Student: What is the target, and where does the binder sit?

Tutor: It is a SnoaL-like domain-containing protein from Alphaproteobacteria. The binder, an antibody Fv, covers a loop between two strands and the neighbouring helices.

Student: Here is the target sequence: MASIRDRLNNLARDYAIAWSSGEPEAVAEFYAPDGQITINRGEPLQGRPAIAEMAKGFYAEFPDLEVRCDMMRWAGNHAIFVWTLEGHHSQTGNHVVTRGWEEWELTPDFKVQTSLGWFDADDYQRQIDGA

And the starting design: VH: EVQLVQSGAEVKKPGASVKVSCKASGYIFTKKVIHWVRQAPGQGLEWIGGIIPKIGKPIYRRKFQGRVTMTADTSTSTVYMELSSLRSEDTAVYYCARGEPHGGWYWGQGTLVTVSS VL: DVQVTQSPSSLSASVGDRVTITCRSSQSLISFLGKNKLSWYLHKPGKAPQLLIYEGSSRESGVPDRFSGSGSGTDFTLTISSLQPEDFATYYCMQLVAFPRTFGQGTKVEIK

This is the structural model for those sequences.
Amino acid sequence: MASIRDRLNNLARDYAIAWSSGEPEAVAEFYAPDGQITINRGEPLQGRPAIAEMAKGFYAEFPDLEVRCDMMRWAGNHAIFVWTLEGHHSQTGNHVVTRGWEEWELTPDFKVQTSLGWFDADDYQRQIDGA
Amino acid sequence: EVQLVQSGAEVKKPGASVKVSCKASGYIFTKKVIHWVRQAPGQGLEWIGGIIPKIGKPIYRRKFQGRVTMTADTSTSTVYMELSSLRSEDTAVYYCARGEPHGGWYWGQGTLVTVSS
Amino acid sequence: DVQVTQSPSSLSASVGDRVTITCRSSQSLISFLGKNKLSWYLHKPGKAPQLLIYEGSSRESGVPDRFSGSGSGTDFTLTISSLQPEDFATYYCMQLVAFPRTFGQGTKVEIK
């Protein structure tokens, strides 16, 4: 039997692969059917269709988007997925490399029930502008 | 004074190809994405695709996949759009446009391409 | 594809009239940073489209203050507070929340 550590690390790796696939529905499948994500204290995105729309938005900003899992930590159902996002911006062509995390509450069957995503929006914007 | 200056009007027969140029000045060419949009007579605006000049990476609208090729020449600050297997419905004014972080675009003057027998 | 629908398709107005054009999207145009990925353009035959409004409500430099953009998410409005002779043109909205980039079908503003 895979340990809880192995299962959670595989979840985080597979989530990053899904993000890098360019397929919005692949990302949404990691969420519970009624799961949600909030990004930088924005409006909560409720349910898999809205989450797929969110992923489409990232691909519209970065057509060559790649996401890597840098670290996974947990305490029970509560987890922190630390990531690096990388790509070339679709309006400026500038290279962006941004680190952040998602704070997860997981279901018993290892779906994301809630995610709080965080990254430095000012630094993100500076890189898009080419600063 | 950012300028996008496009090549002149073209008349083509069905089945031929056309290659439209877009020469940029007044900014760092590799720091902006160039988009292509067309407008057929009596119709609205239709996005064709875009290219990131620094890496030469195009993004095409699915409708045009396989018929359109976009390239960039950084030494001349020029982007090209080539459309092959032309049909009469490809008759349109073709625009290049420069993208900005805020999403607004600044457009070239347009190039009329007429496809007729 | 994100569908963007303008209303009306055309209108007739007189110099000095207030003109309102709406743009409705099939999905939210709000980015992850809370920015509305919608722009408005003025287009006259034989001319390049001219940027009026970006990010839903921000007026481009050099655009007269009679032009204003409002709305958020799926519903946006371009308002011309007092129509001038040079404003008779076709107006387009464009979304950048997704690929392909898509435009509204256009609103032709004609002199009455």
């Amino acid at each position: 039997m895979a340990s809880i550590r192995d299962r959670l690390n595989n979840l985080a790796r597979d989530y990053a692969i899904a993000w890098s696939s360019g397929e919005p529905e692949a990302v949404a499948e990691f969420y519970a059917p009624d799961g949600q994500i909030t990004i930088n204290r924005g409006e909560p995105l409720q349910g898999r269709p809205a989450i797929a729309e969110m992923a489409k938005g990232f691909y519209a900003e970065f057509p060559d988007l790649e996401v890597r899992c840098d670290m996974m930590r947990w305490a029970g159902n509560h987890a922190i997925f630390v990531w690096t996002l990388e790509g070339h911006h679709s309006q400026t062509g500038n290279h962006v490399v941004t680190r952040g995390w998602e704070e997860w509450e997981l279901t018993p069957d290892f779906k994301v029930q809630t995610s709080l995503g965080w990254f430095d929006a000012d630094d993100y914007q500076r890189q898009i502008d080419g600063a | 004074e950012v300028q996008l200056v496009q090549s002149g009007a073209e008349v083509k027969k069905p089945g031929a190809s056309v290659k439209v140029s877009c020469k940029a000045s007044g900014y760092i060419f590799t720091k902006k994405v160039i988009h292509w949009v067309r407008q057929a007579p009596g119709q609205g605006l239709e996005w064709i695709g875009g290219i990131i000049p620094k890496i030469g990476k195009p993004i095409y609208r699915r409708k045009f996949q396989g018929r359109v090729t976009m390239t960039a020449d950084t030494s001349t600050s020029t982007v090209y759009m080539e459309l092959s297997s032309l049909r009469s419905e490809d008759t349109a004014v073709y625009y290049c446009a420069r993208g900005e972080p805020h999403g607004g675009w600044y457009w070239g003057q347009g190039t009329l391409v007429t496809v007729s027998s | 594809d994100v569908q963007v629908t303008q209303s009306p398709s055309s209108l007739s107005a007189s110099v000095g009239d207030r003109v309102t054009i709406t743009c409705r999207s099939s999905q939210s145009l709000i980015s992850f940073l809370g920015k509305n990925k919608l722009s408005w353009y003025l287009h006259k035959p034989g001319k390049a489209p001219q940027l009026l409004i970006y990010e839903g409500s921000s007026r481009e430099s050099g655009v007269p203050d009679r032009f204003s953009g409002s709305g958020s998410g799926t519903d946006f409005t371009l308002t011309i507070s007092s129509l001038q002779p040079e404003d008779f043109a076709t107006y387009y909205c464009m979304q950048l929340v997704a690929f392909p980039r898509t435009f509204g079908q256009g609103t032709k503003v004609e002199i009455k």

How should I read the comparisons?

Tutor: Every verdict on binding is computed from a predicted structure, and nothing is measured. Each step is compared with the incumbent, the best design so far. Numbering runs sequentially along each chain and follows no antibody scheme.

Student: The first step changes light-chain Phe32 to His, in CDR-L1. What happens?

Tutor: The calculation disfavors it, so Phe stays. Phe32 rests against Gly57 and Phe58 in a target helix, whereas the His variant cannot be placed reliably. A smaller, more polar ring may suit that nonpolar patch less well.

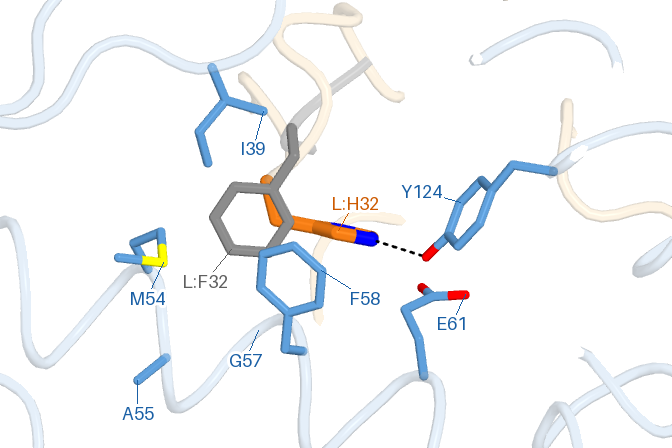
Light-chain Phe32 to His near target Gly57, Phe58 and Tyr124, with the old side chain gray, the new one orange and target residues blue. Dashes in these pictures mark polar contacts in a single prediction; the text goes by what most predictions agree on, which may be fewer bonds.

Student: What about heavy-chain Val33 to Ile, in CDR-H1?

Tutor: That is predicted to be severely damaging, and Val is kept. Val33 lies against the target loop of Ser90, Gln91 and Thr92, with a backbone-to-backbone hydrogen bond to Gln91. The Ile variant has no trustworthy pose, so I can only infer that its extra carbon crowds a close fit.

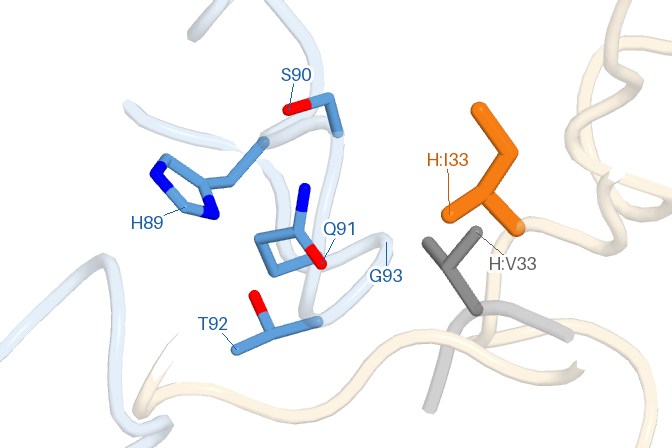
Heavy-chain Val33 to Ile beside target Ser90, Gln91 and Thr92.

Student: And next door, heavy-chain Lys32 to Arg?

Tutor: It is strongly favored by the calculation and gives a new incumbent. Both residues hydrogen-bond through their backbone to that of target Thr92, but Arg also packs against Thr92. Its broad, flat guanidinium group may help it settle along the loop.

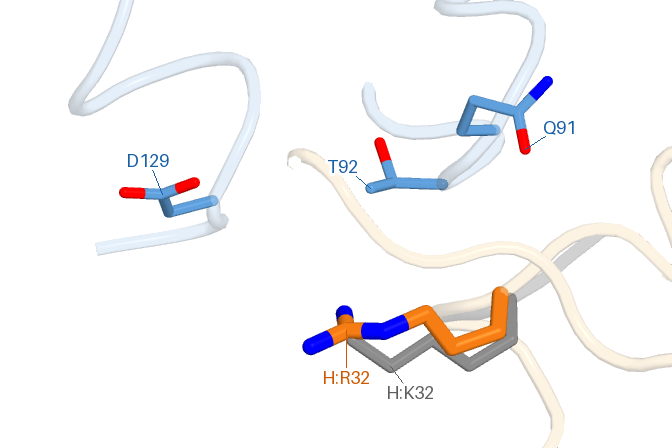
Heavy-chain Lys32 to Arg with target Gln91, Thr92 and Asp129.

Student: How does heavy-chain Gly99 to Gln, in CDR-H3, fare?

Tutor: The calculation heavily disfavors it, so Gly remains. Gly99 only grazes target Gln91, and the variant's placement is uncertain. There may be no room for a side chain, or CDR-H3 may need glycine's backbone freedom.

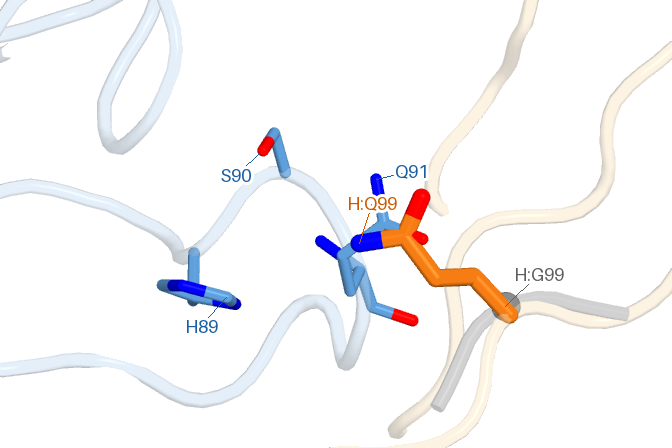
Heavy-chain Gly99 to Gln, laid onto the earlier design's pose, near target His89, Ser90 and Gln91.

Student: What comes of heavy-chain Lys57 to Tyr, in CDR-H2?

Tutor: It is predicted to be tolerated, without advantage, and the incumbent stands. In this model Lys57 just brushes target Asp64. Tyr lies against Pro63 and Asp64 and hydrogen-bonds to the Pro63 backbone, so added contacts need not mean a better design.

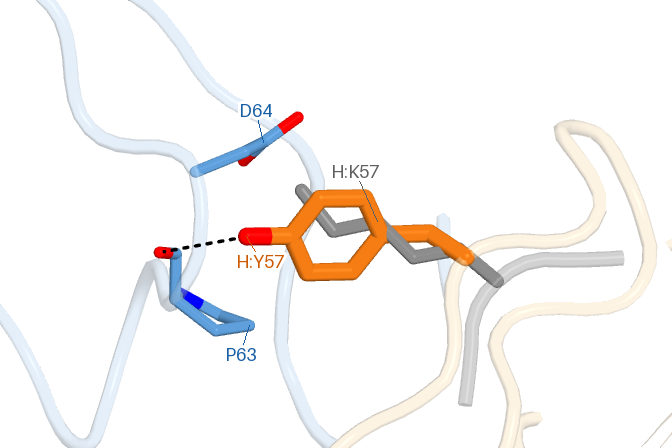
Heavy-chain Lys57 to Tyr beside target Pro63 and Asp64.

Student: Next is light-chain Arg101 to Trp, in CDR-L3.

Tutor: This substitution is predicted to be advantageous and is carried forward. Arg hydrogen-bonds to target Ser90 and the Ala60 backbone, while Trp simply packs against Ala60. Elsewhere, heavy-chain Lys57 gains a salt bridge to target Asp64, and light-chain Ala98 loses contact with target Lys56. An aromatic ring may be easier to bury here than a charge, though those other shifts could contribute.

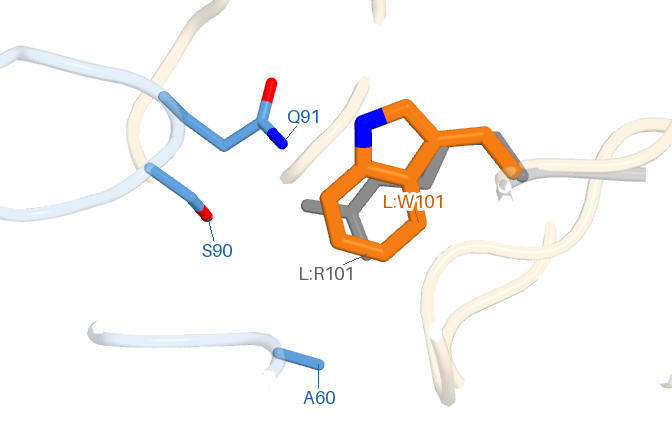
Light-chain Arg101 to Trp with target Ala60, Ser90 and Gln91.

Student: Does heavy-chain Pro101 to Ser, in CDR-H3, matter?

Tutor: The calculation is indifferent, so Pro stays. Its packing against target Thr92 and Asp129 gives way to a hydrogen bond from Ser to Asp129, and heavy-chain Lys31 gains one to the target Gly130 backbone. The polar gains may roughly offset the lost packing.

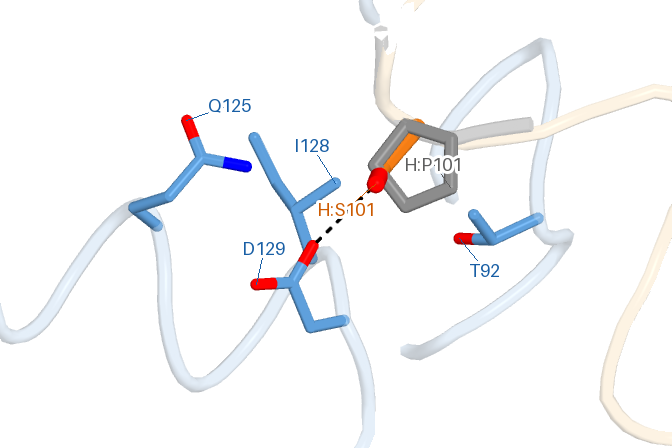
Heavy-chain Pro101 to Ser near target Thr92 and Asp129.

Student: What does heavy-chain Lys57 to Tyr do on the present incumbent?

Tutor: Again it is predicted to be tolerated, and Lys is retained. This time a salt bridge to target Asp64 is exchanged for glancing contact with Pro63 and Asp64. That suggests the salt bridge is worth little.

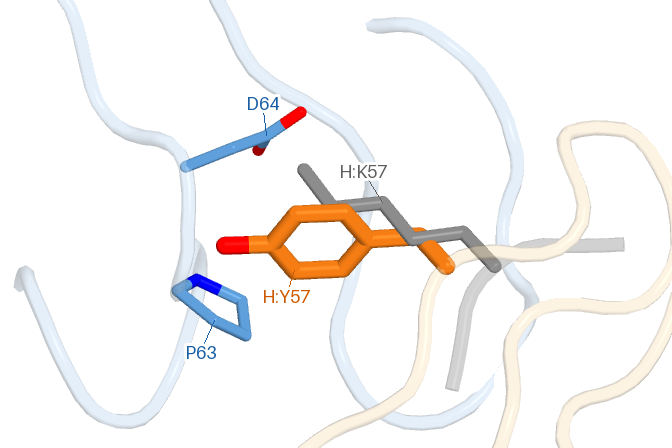
Heavy-chain Lys57 to Tyr with target Pro63 and Asp64.

Student: And light-chain Phe32 to Trp?

Tutor: It is predicted to be damaging and is dropped. Phe here contacts target Gly57, Phe58, Glu61 and Tyr124. Trp keeps Phe58 and Tyr124 but trades Gly57 and Glu61 for Ile39 and Phe119, while light-chain Leu33 loses its own contact with Phe119. The larger ring seems to sit differently, at its neighbour's expense.

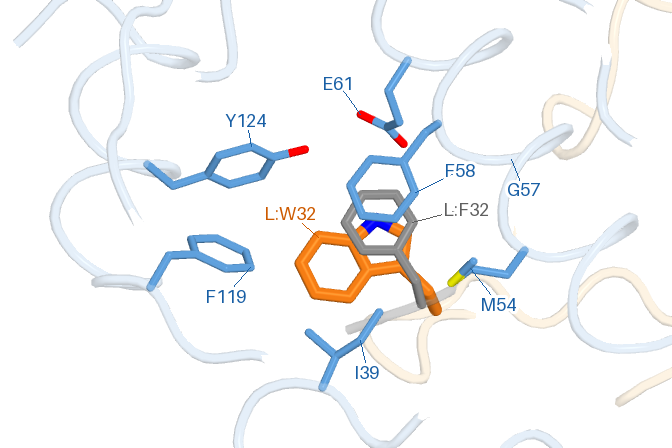
Light-chain Phe32 to Trp among target Ile39, Phe58, Phe119 and Tyr124.

Student: What about heavy-chain Lys31 to Gln, in CDR-H1?

Tutor: The calculation has no real preference, leaving Lys in place. Lys skims target Thr92, Asn94 and Gly130, and Gln skims only Thr92 and Asn94. With such faint contact, the charge probably matters little.

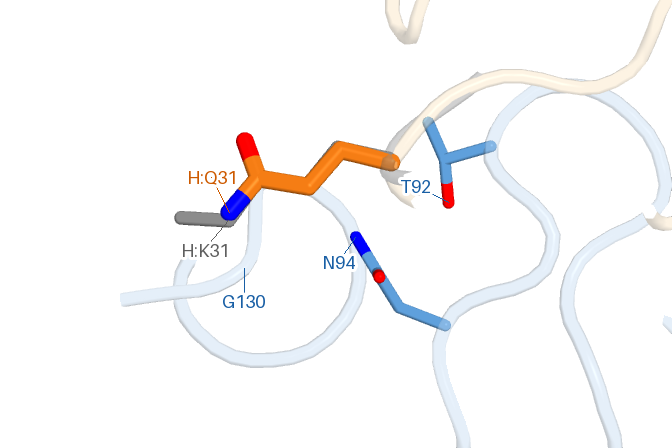
Heavy-chain Lys31 to Gln near target Thr92, Asn94 and Gly130.

Student: How about heavy-chain Val33 to Thr?

Tutor: Thr is predicted to be tolerated but does not displace Val. It preserves Val's contacts and adds hydrogen bonds to the backbone of target Ser90 and Gln91. Heavy-chain His35 switches its hydrogen bond from Gln91 to the Ser90 backbone, and heavy-chain Lys57 goes from a salt bridge to packing with target Asp64. Thr is about Val's size and Ile is larger, so size appears to matter more than polarity.

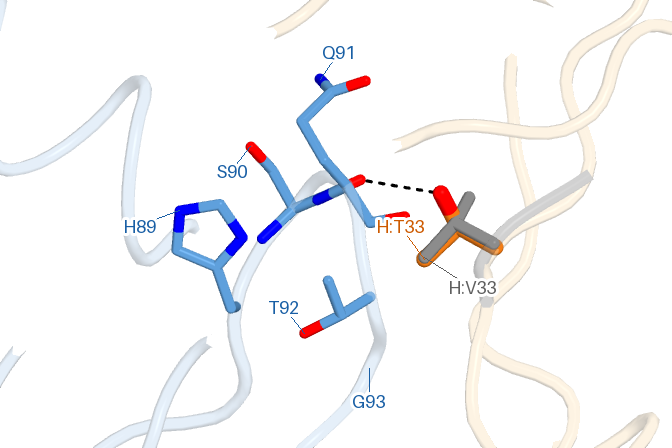
Heavy-chain Val33 to Thr beside target Ser90, Gln91 and Thr92.

Student: What happens with heavy-chain Trp105 to Phe, in CDR-H3?

Tutor: The calculation favors it, and Phe joins the incumbent. Trp hydrogen-bonds to target Gln91, whereas Phe packs against it. The backbone of heavy-chain Glu100 gains a hydrogen bond to Gln91, and heavy-chain His35 moves its bond from Gln91 to the Ser90 backbone. Heavy-chain Lys57 trades its salt bridge with target Asp64 for packing, and heavy-chain Pro101 loses contact with target Asp129. The smaller ring may let Gln91 nestle against the CDR-H3 backbone.

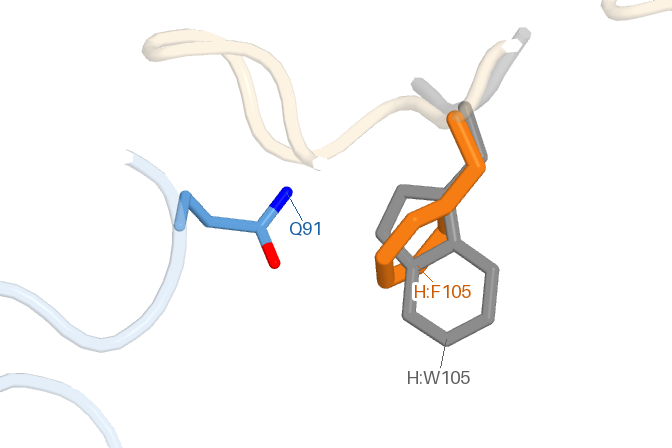
Heavy-chain Trp105 to Phe beside target Gln91.

Student: And heavy-chain Arg32 to Asn?

Tutor: That is disfavored by the calculation, so Arg stays. Asn keeps the backbone hydrogen bond with target Thr92 but loses the packing, and heavy-chain Ile52 shifts from target Gly93 to His88. Lys also lacks that Thr92 packing, which supports it as a source of Arg's advantage.

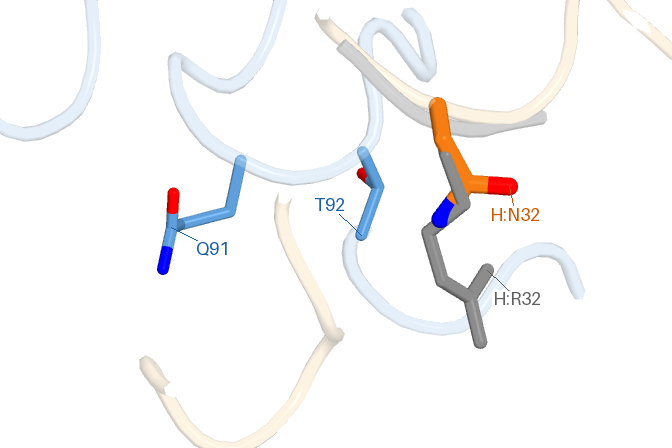
Heavy-chain Arg32 to Asn with target Gln91 and Thr92.

Student: What of light-chain Lys35 to Leu, in CDR-L1?

Tutor: It is predicted to be neutral and is not adopted. Lys hardly reaches target Gln125, and Leu makes no consistent contact, so there seems little to gain or lose.

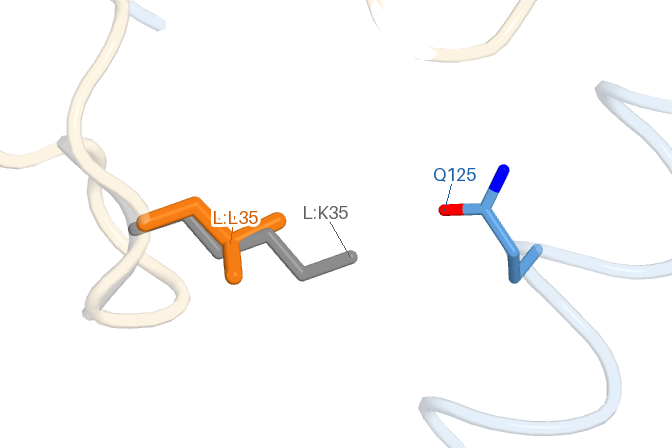
Light-chain Lys35 to Leu near target Gln125.

Student: And light-chain Gln27 to His, in the same loop?

Tutor: The calculation rates them about equal, so Gln remains. Its hydrogen bond to target Glu53 fades to a marginal touch with His. That bond apparently adds little, perhaps because water can replace it.

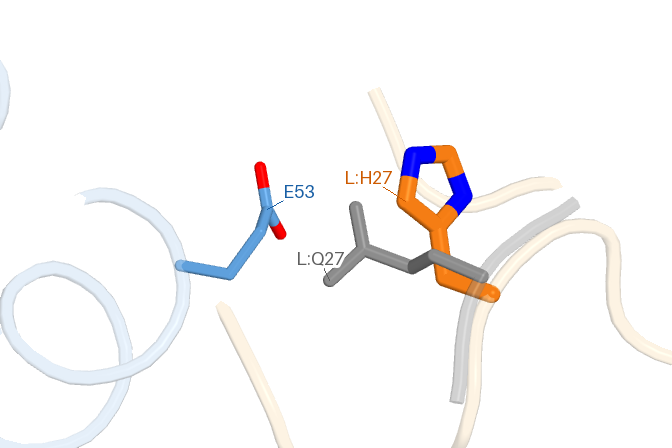
Light-chain Gln27 to His beside target Glu53.

Student: How does light-chain Phe32 to Tyr fare?

Tutor: It is predicted to be tolerated, with the incumbent unchanged. Tyr keeps the packing against target Gly57, Phe58, Glu61 and Tyr124 and adds a hydrogen bond to Tyr124, to no evident benefit. Taken with His and Trp, this suggests the patch suits a single six-membered ring.

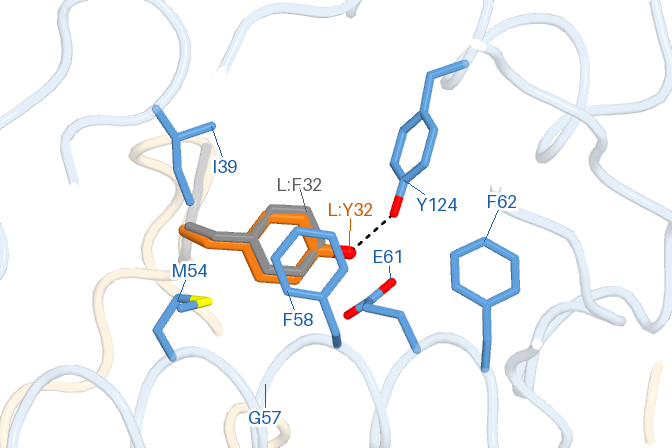
Light-chain Phe32 to Tyr among target Gly57, Phe58, Glu61 and Tyr124.

Student: Which design is best overall?

Tutor: The one combining heavy-chain Lys32 to Arg, light-chain Arg101 to Trp and heavy-chain Trp105 to Phe. The calculation strongly favors it over the start, and its interface is confidently predicted.

Its sequence is: VH: EVQLVQSGAEVKKPGASVKVSCKASGYIFTKRVIHWVRQAPGQGLEWIGGIIPKIGKPIYRRKFQGRVTMTADTSTSTVYMELSSLRSEDTAVYYCARGEPHGGFYWGQGTLVTVSS VL: DVQVTQSPSSLSASVGDRVTITCRSSQSLISFLGKNKLSWYLHKPGKAPQLLIYEGSSRESGVPDRFSGSGSGTDFTLTISSLQPEDFATYYCMQLVAFPWTFGQGTKVEIK

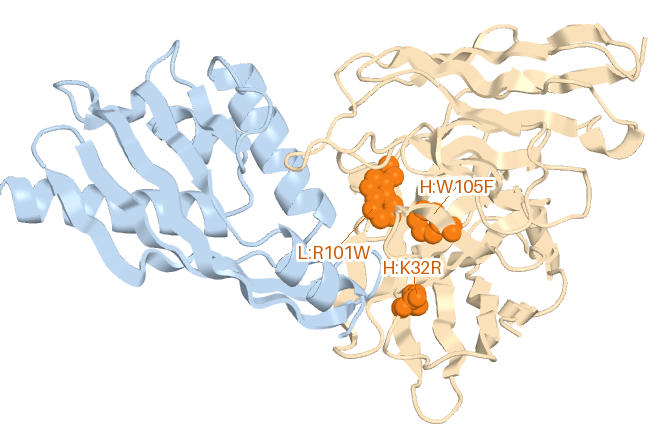
The whole final complex, with the target pale blue, the binder pale orange and side chains that differ from the start as orange spheres.

Student: So what does this target want from a binder?

Tutor: The predictions favor a close fit around target Ser90, Gln91 and Thr92. On the heavy chain, that means Arg32 against Thr92, a compact Val or Thr at 33, Gly at 99 and Phe105 against Gln91. The backbones of heavy-chain Val33, Glu100, Gly103 and Gly104 supply hydrogen bonds to Gln91.

On the light chain, they favor Phe or Tyr at 32 for the helical patch around target Phe58 and Tyr124. They also prefer Trp to Arg at light-chain 101, which rests against target Ser90 in the final model. Light-chain Leu33 and Phe99 add packing and light-chain Lys37 pairs with target Glu61, though no step tests them.

Heavy-chain 31, 57 and 101 and light-chain 27 and 35 accept the substitutions tried without gain, and an extra hydrogen bond is no guarantee of improvement. The predictions argue most strongly against added bulk at heavy-chain 33 and 99, and also against Lys or Asn at heavy-chain 32 and His or Trp at light-chain 32.